# Substitutions in a nanobody designed against a DUF3024 protein

A surface that mixes exposed nonpolar groups with charged side chains poses a chemical problem: a binder must cover the former without depriving the latter of water or hydrogen-bond partners. Such a site, on a DUF3024 domain-containing protein from Flavobacteriaceae, was the target of this ranked series of nanobody (VHH) variants. All structures and outcomes were computed rather than measured, and real binding may differ.

Target sequence: MKVIKFAEIQIKEYVEAIRPPEDFRDQVDVSYWYKNDIIEIFEIRPNWQDEKIKENFPIARTKYVKSKKIWRIYWLTGNQKWIQYKPNAEVKSILEFIEVLKKDKTGCFWG

Starting nanobody: QWQLVESGGGLVQAGGSLRLSCTASGFTFIPRFVAWYRQTAGNEREWVAFISGGSTPFYAKSVKGRFTISRDNAKNTVYLQMNSLKPEDTAVYYCATIDPDSSSLSNTLYWGQGTPVTVSS

Numbering is sequential along each chain and follows no antibody scheme. Initially, binder F33, W47, F50 and F58 covered a patch formed by target P20, P21, F24, Q27 and V28. Binder I30 and P31 lay against target W110, while binder S52 and the backbone of G54 hydrogen-bonded to target E43. Each step altered the best nanobody so far, termed the parent sequence, and was compared with it.

## Step 1: T56I, F58K, S104P

The T56I, F58K, S104P variant was predicted to bind more tightly and became the parent sequence. In CDR2, I56 rested against target R45, which threonine had only grazed, while K58 kept the phenylalanine's contact with target Q27 but not V28. In CDR3, P104 reached target E16, where serine had lacked a steady partner. The added packing may have outweighed the loss of the aromatic ring.

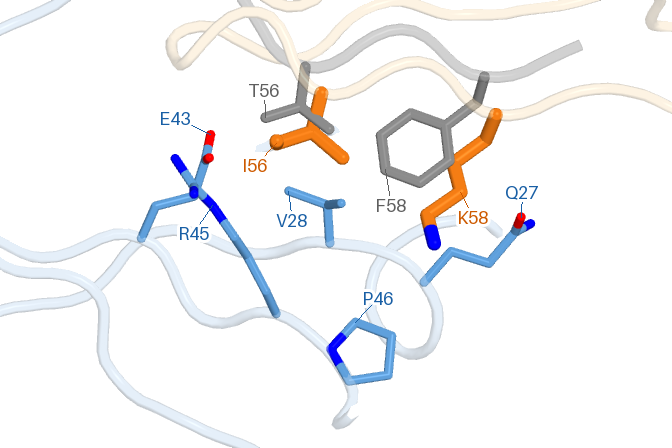
T56I and F58K near target Q27, V28 and R45, with old side chains gray, new ones orange and target residues blue. Only one of the repeated predictions is pictured each time, with dashes for its possible hydrogen bonds; the text follows the consensus of the predictions, so the two can differ.

## Step 2: F50Y, K58L, N107Q

With F50Y, K58L and N107Q, predicted affinity was far lower. F50 in CDR2 had nestled against target F24, Q27 and V28, where an added hydroxyl might be costly to bury. The variant could not be placed reliably on the target, so this inference rests on the parent structure.

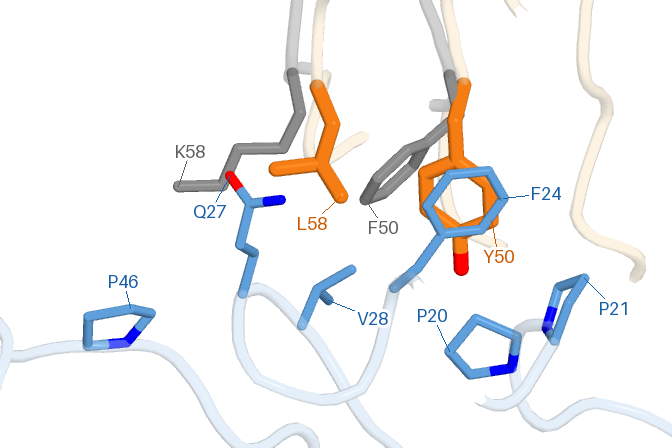
F50Y and K58L beside target F24, Q27 and V28.

## Step 3: S52G, K58D

The S52G, K58D variant was predicted to bind much more weakly, and no dependable complex emerged. Glycine removed the CDR2 hydroxyl that had bonded to target E43, and aspartate put a short acidic group where lysine had lain against target Q27. Either substitution could have been responsible.

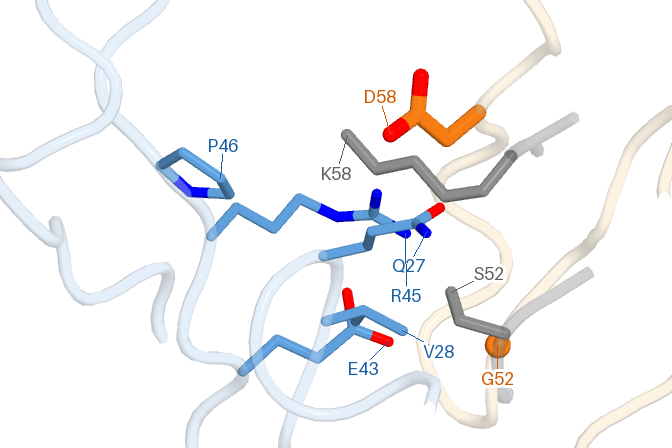
S52G and K58D with target Q27, V28 and E43.

## Step 4: P31V, G53R, I56H

Combining P31V, G53R and I56H lowered predicted affinity sharply and left the binding geometry uncertain. P31 in CDR1 had contacted target I18 and W110, and binder I56 had met target R45. G53 had sat just within reach of target E43 and W110, possibly with too little room for arginine.

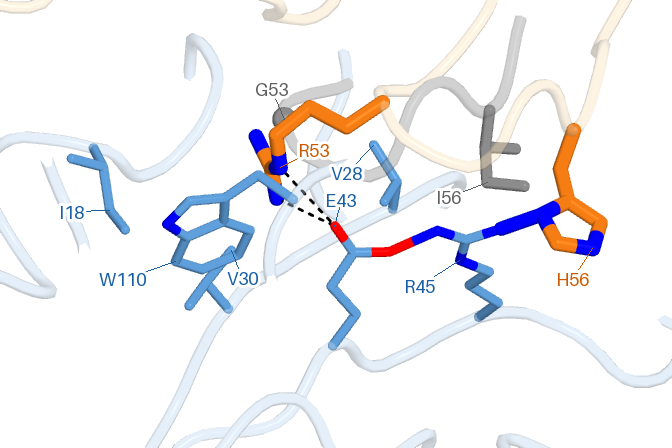
G53R and I56H near target E43, R45 and W110.

## Step 5: F33L, L105S

The F33L, L105S variant was predicted to bind better and was carried forward. In CDR1, L33 retained target P20 and F24 but released P21. Binder A35 now reached target F24 and binder L109 reached target P21, although binder K58 drew away from target Q27. The smaller leucine may have let its neighbors settle closer. Position 105 in CDR3 had no steady contact before or after, but an indirect contribution remained possible.

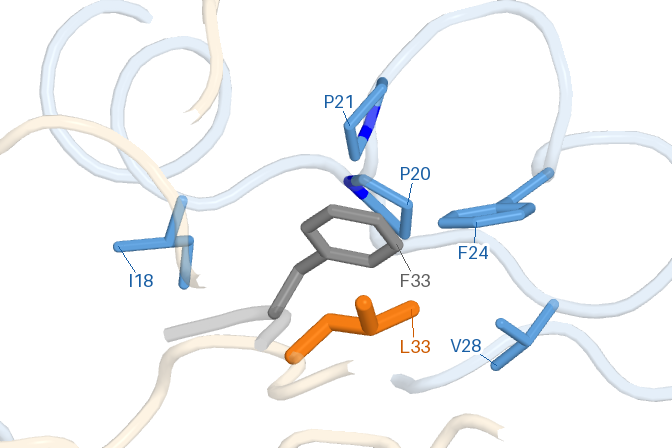
F33L beside target P20, P21 and F24.

## Step 6: L33F, I56T, K58F

Predicted affinity was much lower after L33F, I56T and K58F, which restored starting residues. F33 regained target P21, T56 hydrogen-bonded to target R45, and F58 covered target Q27 and V28, while binder A35 and L109 lost their contacts. This mixture of gains and losses did not explain so large a decline.

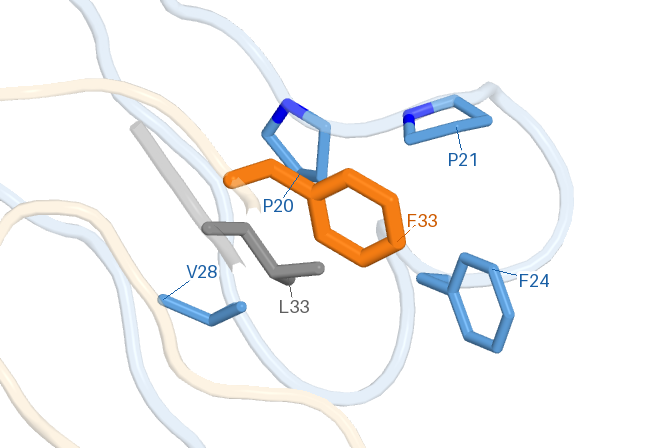
L33F with target P20, P21, F24 and V28.

## Step 7: I30V, L33I, G54L

The I30V, L33I, G54L variant was predicted to bind worse. V30 and I33 kept their predecessors' partners. L54 preserved the backbone hydrogen bond to target E43 and added packing against target E43, I59 and W110, but binder S52 parted from target V28. The extra bulk may have shifted CDR2 unfavorably.

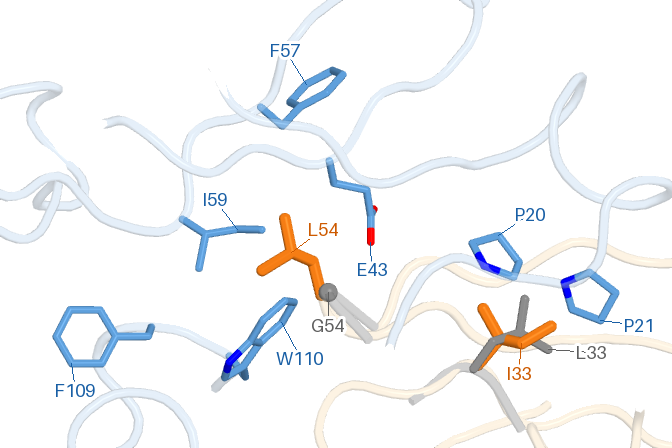
G54L and L33I among target P20, E43, I59 and W110.

## Step 8: L33D, N107D

With L33D and N107D, the nanobody was predicted to bind far more weakly, and its placement was unreliable. A carboxylate at position 33 would probably pay heavily to shed water against target P20 and F24. N107 in CDR3 had only skirted the target from E16 to R25, making its part harder to judge.

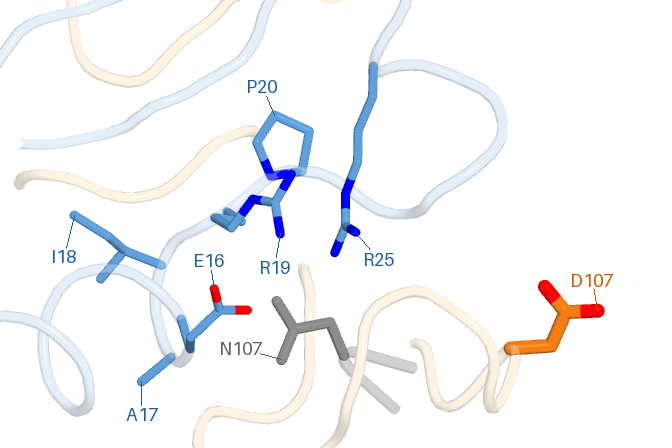
N107D superimposed on the parent pose, near target E16, R19 and R25.

## Step 9: S52N, S55L

The S52N and S55L pair gave far lower predicted affinity, with no well-defined complex. S52 had fitted against target V28 while bonding to target E43, an arrangement that the longer asparagine might not reproduce. S55 had only brushed target W110, and leucine added bulk to the same CDR2 turn.

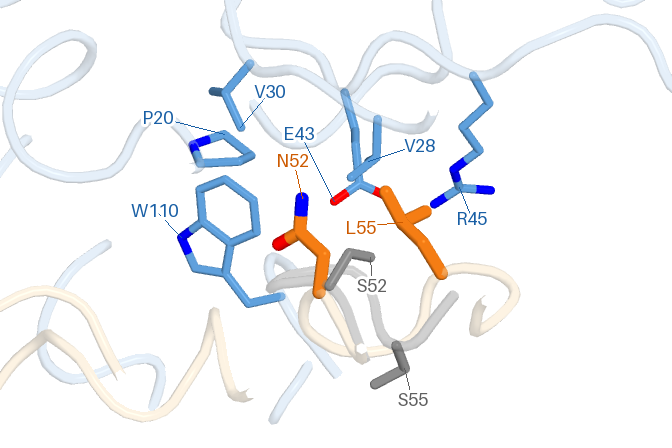
S55L and S52N overlaid on the parent pose, with target V28, E43 and W110.

## Step 10: L33N, K58N

The L33N, K58N variant was predicted to bind much worse and could not be positioned with confidence. Asparagine resembles leucine in size, so its polarity was a plausible liability against target P20 and F24. K58 had made only marginal contact with target Q27, although its replacement may also have mattered.

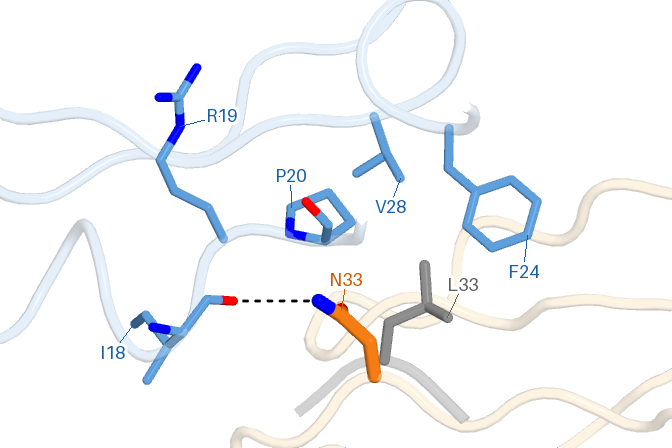
L33N near target P20, F24 and V28.

## Step 11: L33W, A35K, G53I

Predicted affinity fell steeply with L33W, A35K and G53I. L33 and A35 had both adjoined target F24, and binder G53 had bordered target E43 and W110. Every substitution added volume, and lysine brought charge to a nonpolar contact. Crowding was plausible, but no reliable structure was obtained to show it.

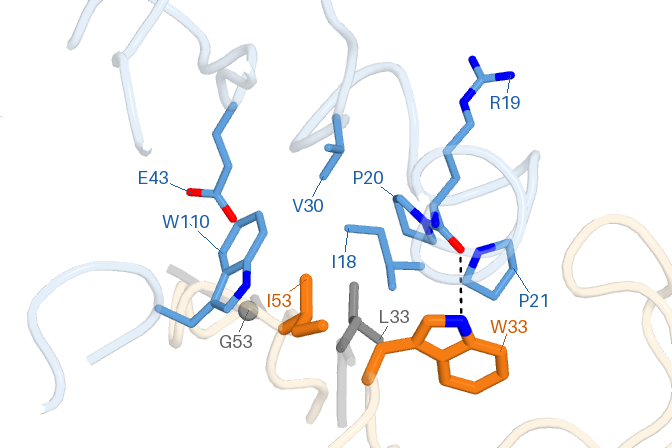
L33W and G53I with target P20, P21, E43 and W110.

## Step 12: S52G, K58V, I98E

The S52G, K58V, I98E variant was predicted to bind far more weakly. The nanobody adopted a different pose, with G52 disengaged, V58 against target E13 and E98 against target F6. Losing the serine's bond to target E43 and the CDR3 isoleucine's packing against target P21 may have undermined the original arrangement.

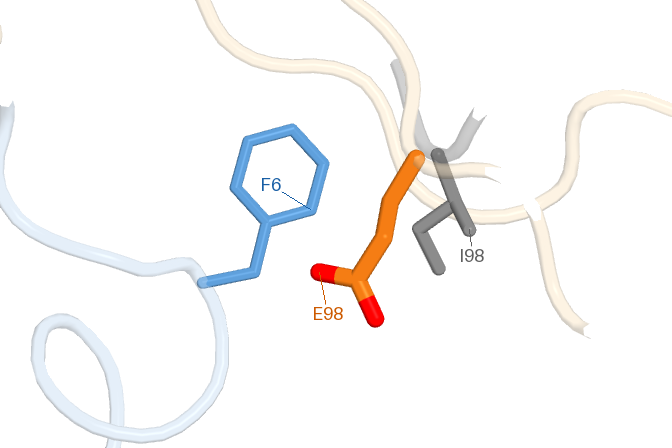
I98E beside target F6, with the parent binder overlaid on the new pose.

## Step 13: P31F, L33K, N107R

Together, P31F, L33K and N107R made predicted affinity much lower, leaving the pose unresolved. Lysine introduced charge where leucine had covered target P20 and F24. Phenylalanine may also have been too large for the proline's place against target I18 and W110.

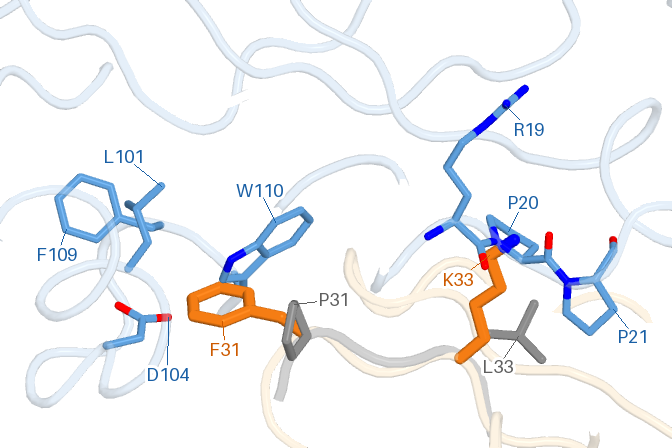
P31F and L33K superimposed on the parent pose, near target P20, P21 and W110.

## Step 14: L33F, P104S

The L33F, P104S variant was predicted to bind more weakly. F33 recovered target P21, and binder I56 and K58 gained packing around target V28, but binder A35 and L109 disengaged, as in step 6. S104 scarcely reached target E16. These losses may have outweighed the gains, although neither substitution was tested alone.

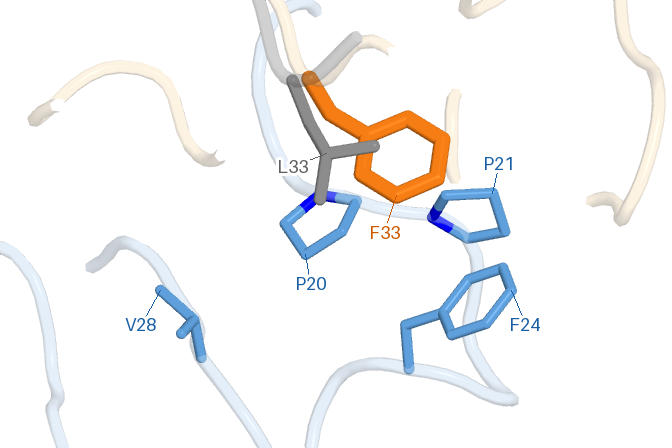
L33F among target P20, P21, F24 and V28.

## Step 15: P31W, K58Q, N107Y

With P31W, K58Q and N107Y, binding was predicted to be far worse, and no trustworthy pose resulted. Large aromatic groups replaced a compact proline beside target I18 and W110 and an asparagine at the fringe of target A17 and R19. Either might have obstructed close approach, while glutamine removed a charge near target Q27.

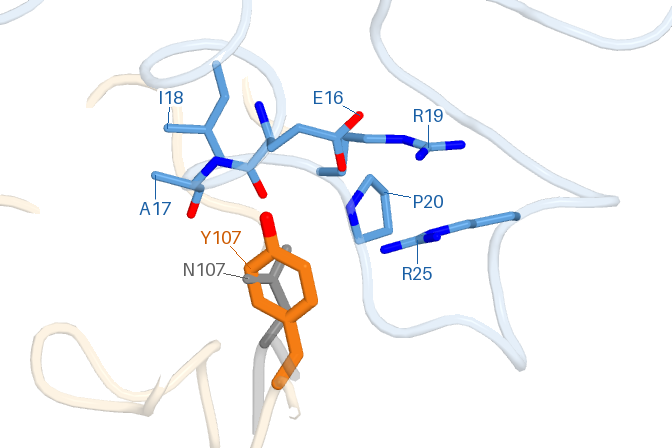
N107Y overlaid on the parent pose, beside target E16, A17, R19 and R25.

## Step 16: L33F, G53P, I56T

The L33F, G53P, I56T variant was predicted to bind more tightly and became the parent sequence. Where glycine had made only glancing contacts, P53 packed against target P20, V30 and W110. T56 met target V28 and hydrogen-bonded to target E43 and R45, while binder F33 regained target P21. Binder S55 bonded to the backbone of target W110, although binder I30, P31 and A35 lost packing.

Proline may have filled a small nonpolar recess and stiffened CDR2. L33F and I56T had also appeared in the much lower-ranked variant of step 6, but that sequence differed at both 53 and 58, so proline could not be credited alone.

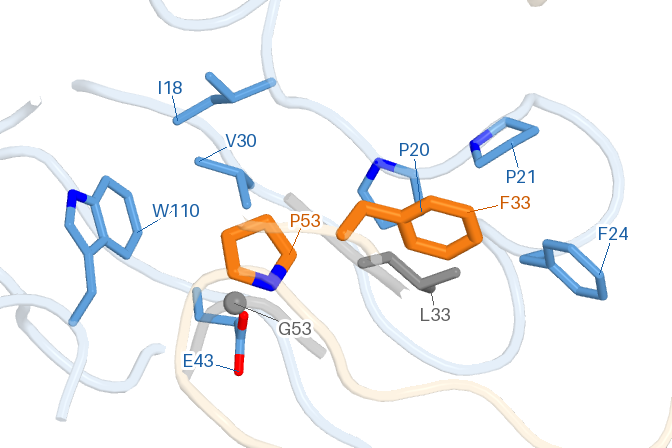
L33F and G53P with target P20, P21, F24, V30 and W110.

## Step 17: F50I, P53I, N107W

Predicted affinity was far lower with F50I, P53I and N107W, and the complex was poorly defined. Isoleucines replaced the aromatic ring against target F24 and V28 and the proline against target V30 and W110. Tryptophan greatly enlarged the residue touching target P21. Nonpolar character alone apparently did not suffice, suggesting that shape mattered.

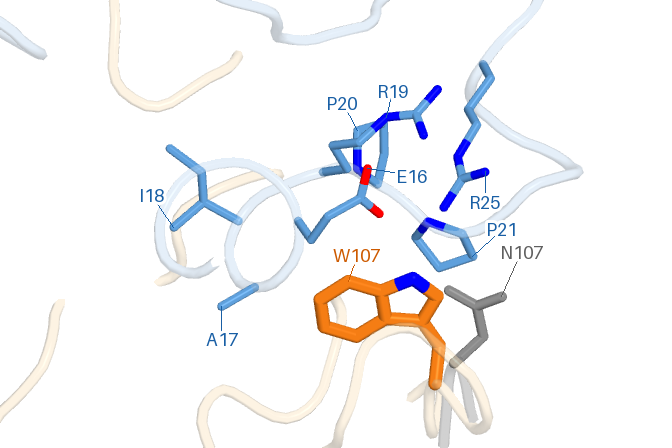
N107W near target R19, P20, P21 and R25.

## Step 18: S52G, I98V, N107G

The S52G, I98V, N107G variant was predicted to bind much worse. G52 lost the hydrogen bond to target E43 and most of the contact with target V28. G107 released target P21, which binder V98 now touched. That new contact seemingly did not compensate for the removed side chains.

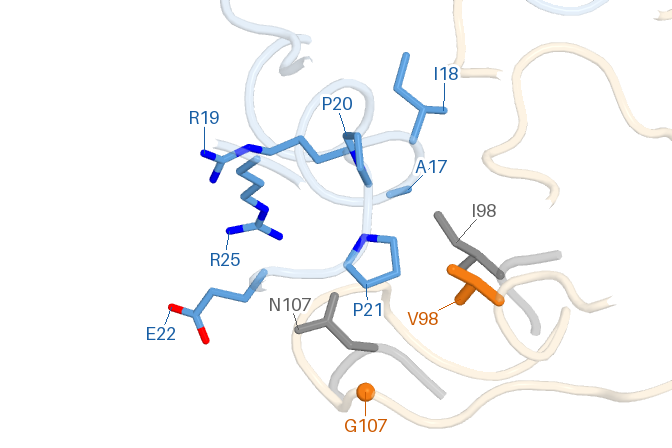
I98V and N107G beside target A17, R19 and P21.

## The design carrying G53P, F58K, S104P and L105S

The variant from step 16 ranked best overall and was predicted to bind far more tightly than the starting nanobody.

Final sequence: QWQLVESGGGLVQAGGSLRLSCTASGFTFIPRFVAWYRQTAGNEREWVAFISPGSTPKYAKSVKGRFTISRDNAKNTVYLQMNSLKPEDTAVYYCATIDPDSSPSSNTLYWGQGTPVTVSS

Its confidently modelled interface centered on CDR1 and CDR2. It also extended to target K102, through binder F29 and R32, and to the backbone of target G111, through framework N73.

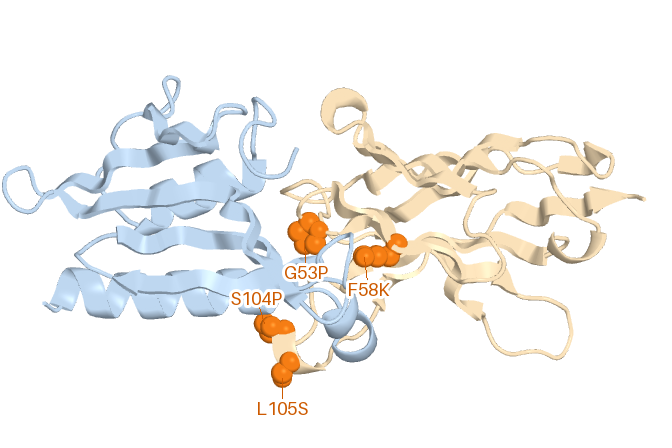
The final complex, with the target pale blue, the binder pale orange and side chains that differ from the start as orange spheres.

Because substitutions were always combined, preferences at individual positions remain inferences. The predictions favored nonpolar cover for target P20, P21, F24 and V28, supplied by binder W47, F50 and either phenylalanine or leucine at 33, depending on the surrounding sequence. Beside it, they favored a compact CDR2, with P53 against target V30 and W110, and with binder S52, T56 and the G54 backbone providing hydrogen bonds to the target's E43 and R45 pair. At the rim, they favored binder K58, P104 and N107, next to target Q27, E16 and P21, respectively.

The predictions disfavored variants that replaced binder P31, F50, S52, K58 or N107, placed a polar, charged or very large residue at 33, or added bulky side chains at 53 to 55. Overall, they favored closely fitted nonpolar groups bordered by small hydrogen-bonding residues.